# Editing a minibinder against a universal stress protein

The target is a universal stress protein from Haloarchaeobius.

Target sequence: MYDDILIPTDGKDGSTVAIEHGVDLAARHDARVHGLYVVDEDVFEHYAAMDAIENAEAALADLGEDALYQLAAAADRENLDVETVEVRGKPHEAILDYATDHDIDCIVMGEGQHTEEYRRLLGSCTERVVRLSDVPVLVVKA

Starting binder sequence: SENGYYEYLVSQKVEKDGKRYYILIYINEDGSDKTAYLVDYETDEEEEIDPPEELSDLVDEVVR

Structure prediction before any mutation:
């Protein structure tokens, strides 16, 4: 029984497919949809200037806004309650903290396609969520 | 086209005999091929298992 489903998004590979599958699952259970976009603080470790960091943050925020809007629209089409939030931090930590704080029952994540030789390879965020989550995790390949 | 390709992965942490593991279930696009592993949390050693019934609802729904 799923009452609350978390669909974290990075605004990139797999976001659309995770939204589609996550919202479909939520509709089958009449669940509340939770959209979470994490501005990954580690993206900025190589920037030397504060101006470059601010420009990168703005670009990432725009991607997150678009992804969260798509998720909210999909949930609305299914007449589901939806909550969306944007945070800055380490993505796997933010996802797991949100899941605990909001009593999430299932996490649905997207994973972009990797090169042909790494079909079982998970991205580092996805792998950490899979290892550490107390609730089921569904990963959908783009 | 190569072996090990998955469209869906279902996972959950489990405890067995006082030790921590996690289950990984790799599922192809139409659900006809499901391969499940029990993974030792500390060593990452994998053992292939039959897909557990505890996750059957989620596994059965991913291809709908």

Every structure described here is a computed model of binder and target together, and every outcome is a prediction rather than a measurement.

## Step 1: Q12Y

Q12Y is predicted to be tolerated, with no gain. In the binder's first strand, Gln12 rests against target Pro136, and tyrosine does the same. The ring finds no additional partner, and the starting sequence remains the working design.

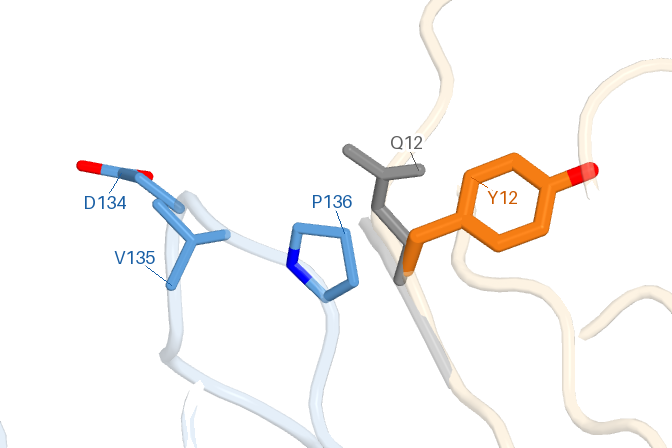
Q12Y beside target Asp134, Val135 and Pro136, with the old side chain gray, the new one orange and target residues blue. Each close-up shows one of several predicted models, with close polar atoms joined by dashes; the text counts only contacts that most of the models share.

## Step 2: Y37R+R64E

Y37R+R64E leaves predicted affinity about the same. Binder position 37, in the third strand, loses its packing against target Arg120. At the binder's C-terminus, glutamate removes a positive charge near target Arg28 but only grazes that residue. The effects may cancel or may both be small, and neither edit is kept.

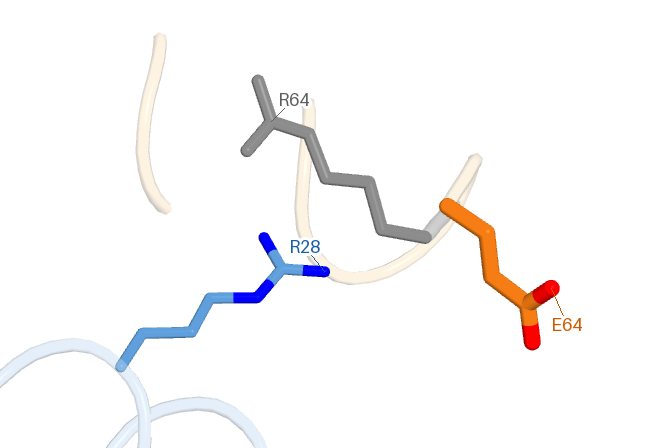
R64E with target Arg28.

## Step 3: L9F+Y26F

L9F+Y26F ranks lower than the working design. Binder Leu9, in the first strand, lies against target Leu122 and Val139, and phenylalanine also reaches Val130 and Lys141. In the binder's second strand, residue 26 loses its hydroxyl and shifts from target Arg120 to Tyr118. The pair is dropped, and this step cannot tell which edit is responsible.

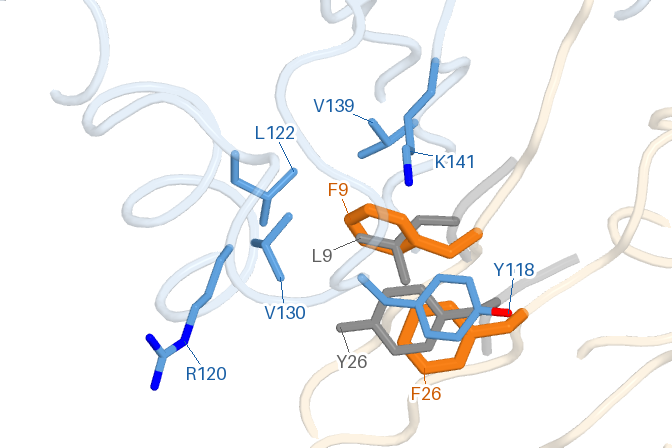
L9F+Y26F among target Tyr118, Arg120, Leu122, Val130, Val139 and Lys141.

## Step 4: Y37D

The predicted effect of Y37D is neutral. Aspartate could in principle pair with target Arg120, but it hardly reaches the side chain that binder Tyr37 leaned on. The ring's packing therefore seems dispensable, though the working design keeps it.

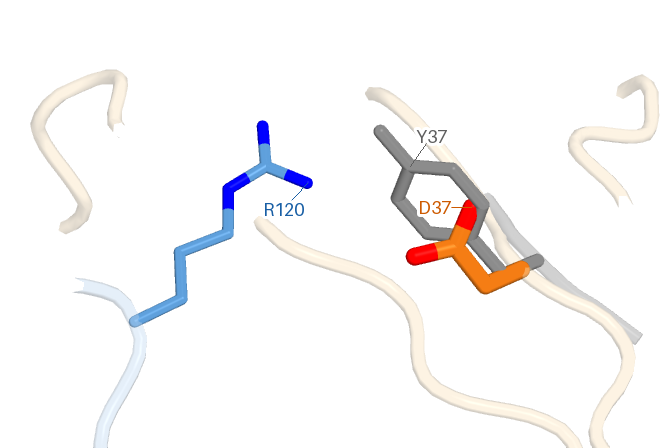
Y37D with target Arg120.

## Step 5: L9I+D44E

L9I+D44E ranks level with the working design. Binder Ile9 gives up target Leu122 but retains both the packing and the backbone hydrogen bond with Val139. In the binder's fourth strand, Glu44 preserves the salt bridge that aspartate makes to target Arg131. Both edits conserve the local chemistry, and neither is carried forward.

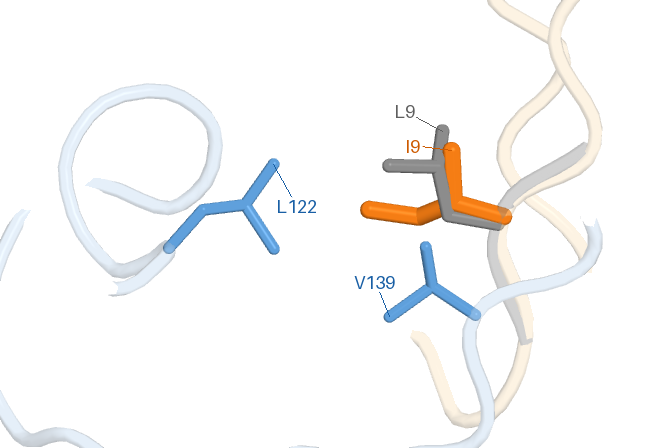
L9I near target Leu122 and Val139.

## Step 6: L9G

With L9G, predicted binding is far weaker. Glycine still forms the backbone hydrogen bond with target Val139, but the side-chain packing against Leu122 and Val139 disappears. The likely costs are an uncovered hydrophobic patch and a more flexible binder strand. Leu9 stays.

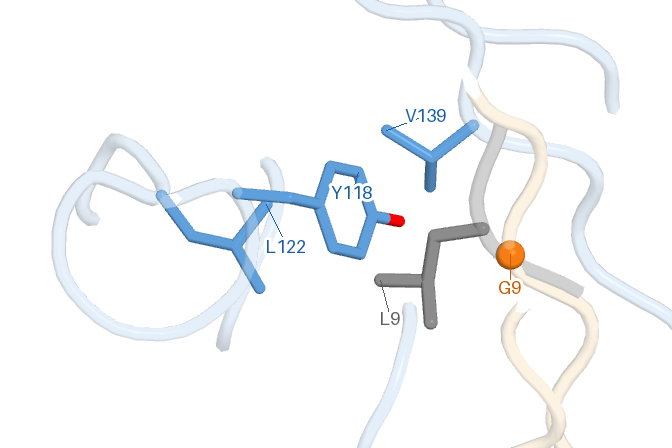
L9G with target Tyr118, Leu122 and Val139.

## Step 7: V10I+S11A

V10I+S11A is predicted to be advantageous. Direct contacts at these first-strand positions hardly change: binder residue 10 still only brushes target Val137 and Leu138, while residue 11 still sits against target Val130 and pairs with the backbone of Val137.

Nearby, binder Lys13 gains a backbone hydrogen bond with target Ser133, and binder Tyr8 gains a hydrogen bond to target His21. Alanine may suit the nonpolar Val130 better than serine does, helping the strand settle, but the credit cannot be assigned to either edit alone. Both enter the working design.

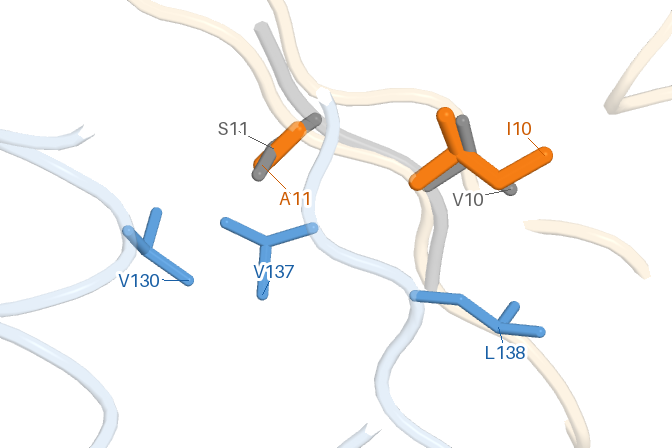
V10I+S11A alongside target Val130, Val137 and Leu138.

## Step 8: Y6W+A11M

Predicted affinity is lower with Y6W+A11M. In the loop before the binder's first strand, tryptophan keeps the contact of Tyr6 with target Lys141 and adds Val139. Binder Met11 touches target Val130, as alanine does.

Along the strand, however, binder Leu9 loses its packing against target Val139, and binder Gln12 and Lys13 lose hydrogen bonds to the target backbone at Asp134 and Ser133. Added bulk at either position may unseat the strand, and both edits are discarded.

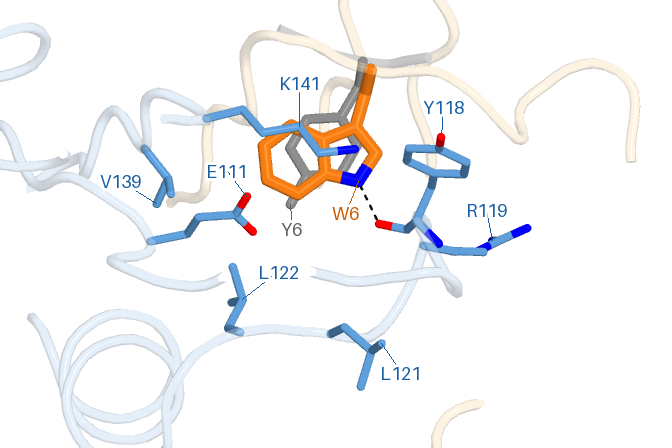
Y6W amid target residues including Tyr118, Val139 and Lys141.

## Step 9: Y5E+Y41A

Y5E+Y41A makes little difference to predicted binding. Binder Tyr5 has no stable partner in the working design, whereas Glu5 forms a salt bridge with target Lys141. In another binder loop, Ala41 keeps a backbone hydrogen bond to target Arg131 but lacks the ring that lay against it. Gain and loss may offset each other, and the pair is set aside.

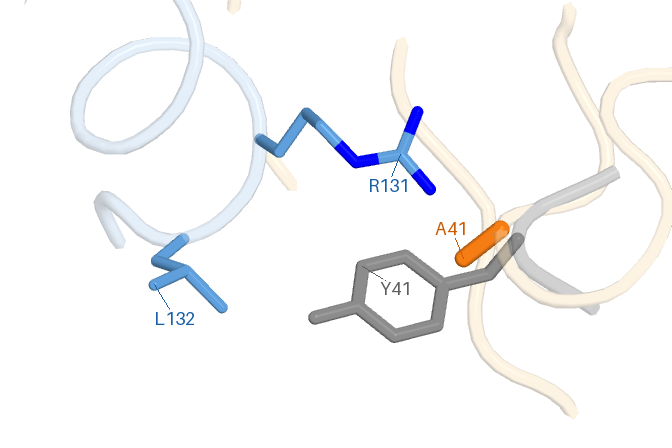
Y41A next to target Arg131 and Leu132.

## Step 10: I10Y

I10Y is predicted to be damaging. Binder Ile10 only skims the target, while tyrosine packs against target Pro136. Yet the hydrogen bonds from binder Tyr8, Gln12 and Lys13 to target His21, Asp134 and Ser133 are lost. Accommodating the ring appears to disturb the strand, so Ile10 is retained.

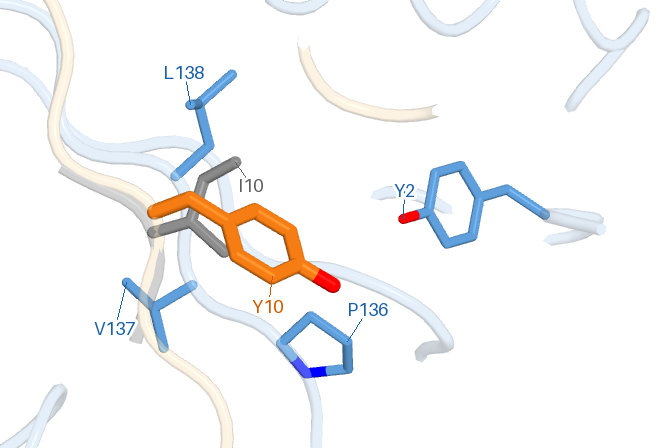
I10Y with target Tyr2, Pro136, Val137 and Leu138.

## Step 11: E2A

Predicted affinity is essentially unchanged by E2A. Neither glutamate nor alanine makes a lasting target contact from this spot in the binder's N-terminal loop, which fits the result. The edit is not adopted.

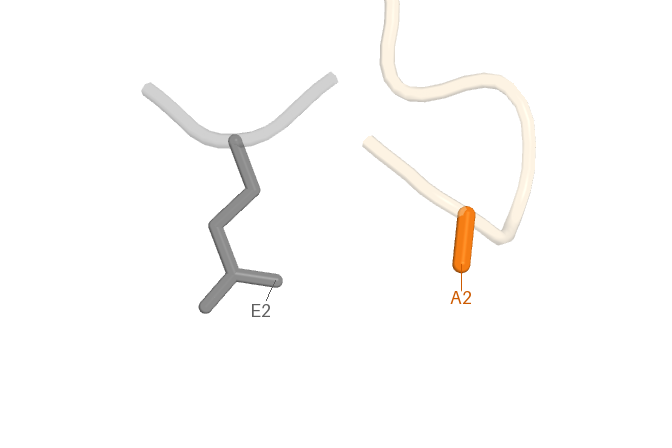
E2A, with the old binder laid onto the new pose and no target residue close enough to draw.

## Step 12: A11M

On its own, A11M has a negative predicted effect. Methionine keeps the contacts of alanine with target Val130 and Val137, but binder Gln12 and Lys13 again lose their hydrogen bonds to the target backbone. This edit is thus enough to reproduce part of the disruption in step 8. Position 11 probably has room for only a small side chain, and Ala11 stays.

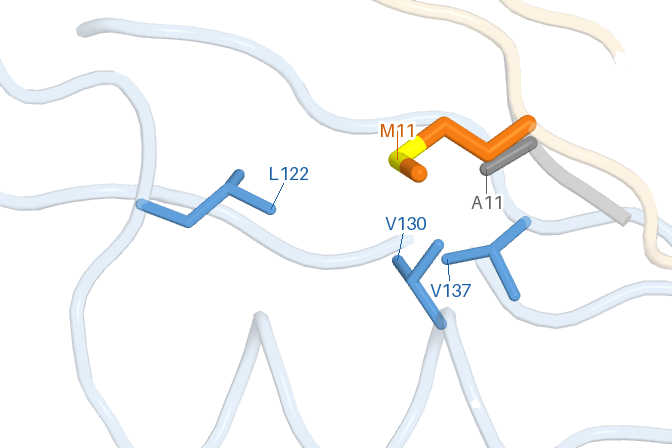
A11M among target Leu122, Val130 and Val137.

## Step 13: L9F

L9F alone weakens predicted binding. The ring adds target Val130 to the partners of leucine, but binder Tyr22 loses its own contact with Val130. Binder Lys13 also trades its backbone pairing with target Ser133 for a hydrogen bond to the Leu132 backbone. Taken with the isoleucine and glycine results, this suggests that a medium aliphatic side chain fits best. The working design keeps Leu9.

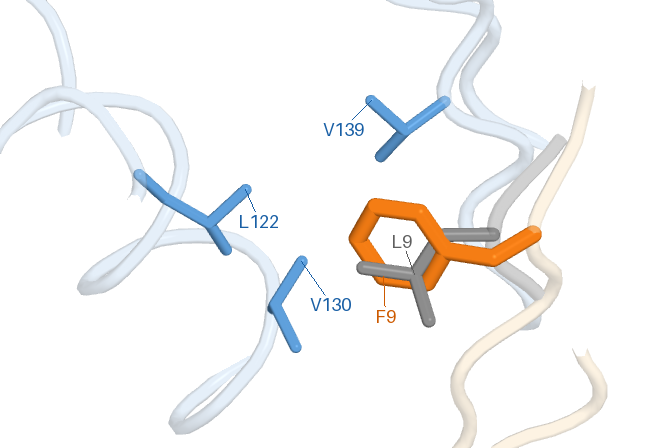
L9F with target Leu122, Val130 and Val139.

## Step 14: Y5D+R64Q

Y5D+R64Q is predicted to be tolerated but brings no advantage. Binder residue 5 remains without a steady partner. Binder Gln64 replaces the like-charge contact of arginine with a backbone hydrogen bond to target Arg28. As in step 2, a pair that removes this apparent repulsion ranks no higher, and it is left behind.

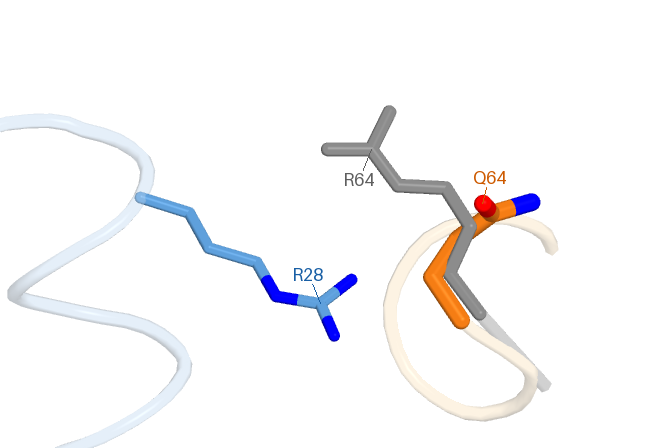
R64Q beside target Arg28.

## Step 15: E61F

Predicted binding is stronger with E61F. In the binder's helix, Glu61 touches target Leu25, makes a salt bridge and a backbone hydrogen bond with Arg28, and hydrogen-bonds to His29. Phenylalanine exchanges the polar links for packing against Asp24, Leu25 and Arg28 on the target's helix and Leu138 on its strand.

Elsewhere, binder Glu46 gains a salt bridge with target Arg119, and binder Tyr8 lets go of target His21. Burying a ring between helix and strand plausibly outweighs polar bonds that must compete with water. E61F joins the working design.

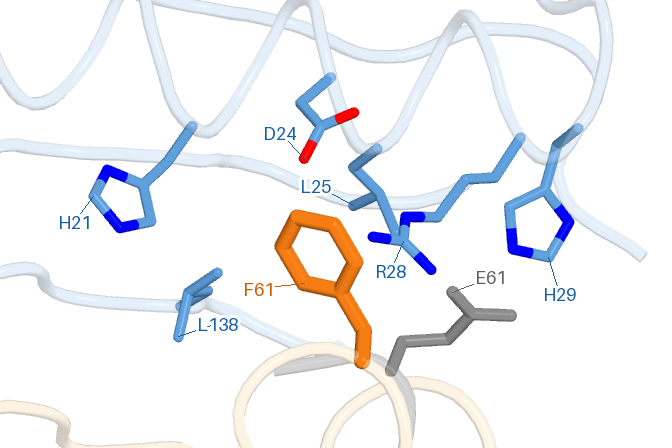
E61F with target His21, Asp24, Leu25, Arg28, His29 and Leu138.

## Step 16: K13P

K13P ranks below the working design. Binder Lys13 lies against target Leu132, pairs with the Ser133 backbone and forms a salt bridge with Asp134. Proline has neither a charge nor a backbone NH, and simply rests against target Asp134 and Val135. Neighboring binder Gln12 also loses its hydrogen bond to the target. These losses probably explain the drop, and Lys13 is kept.

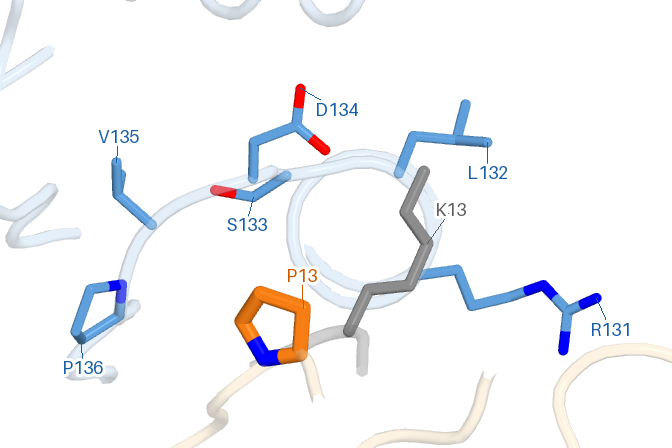
K13P along the target segment from Arg131 to Pro136.

## The final design

The best design carries V10I+S11A+E61F. It ranks far higher than the starting design, and its interface is predicted with confidence.

Final sequence: SENGYYEYLIAQKVEKDGKRYYILIYINEDGSDKTAYLVDYETDEEEEIDPPEELSDLVDFVVR

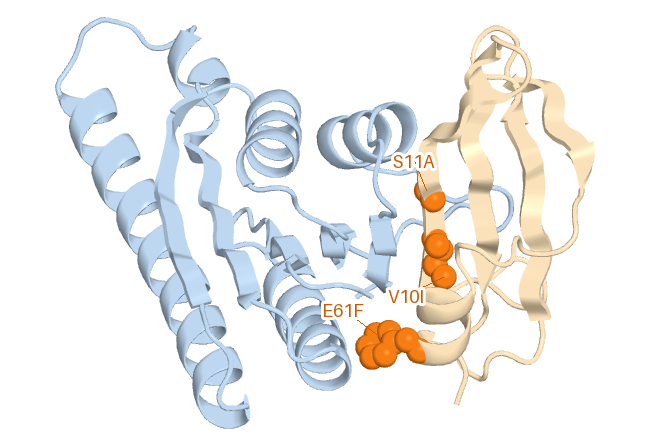
The whole final complex, with the target pale blue, the binder pale orange and the side chains changed by V10I+S11A+E61F as orange spheres.

## What this target wants from a binder

The predictions favor a binder strand that pairs with the target's backbone, joining binder residues 7, 9, 11 and 13 to target Lys141, Val139, Val137 and Ser133. Along it, they favor leucine or isoleucine at 9, isoleucine at 10 together with a small alanine at 11, and lysine at 13 facing target Asp134.

On the binder's helix, the models prefer phenylalanine to glutamate at 61, where it joins binder Tyr8, Leu58 and Val62 in covering the surface around target Leu25 and Leu138. Acidic binder residues 44 and 46 meet target Arg131 and Arg119, although no step tests removing those charges. The edits tried at binder positions 2, 5, 12, 37, 41 and 64, several only in pairs, change little.

The predictions argue against glycine or phenylalanine at 9, tyrosine at 10, methionine at 11 and proline at 13. On this strand, an extra side-chain contact does not appear to repay a disturbed backbone pairing.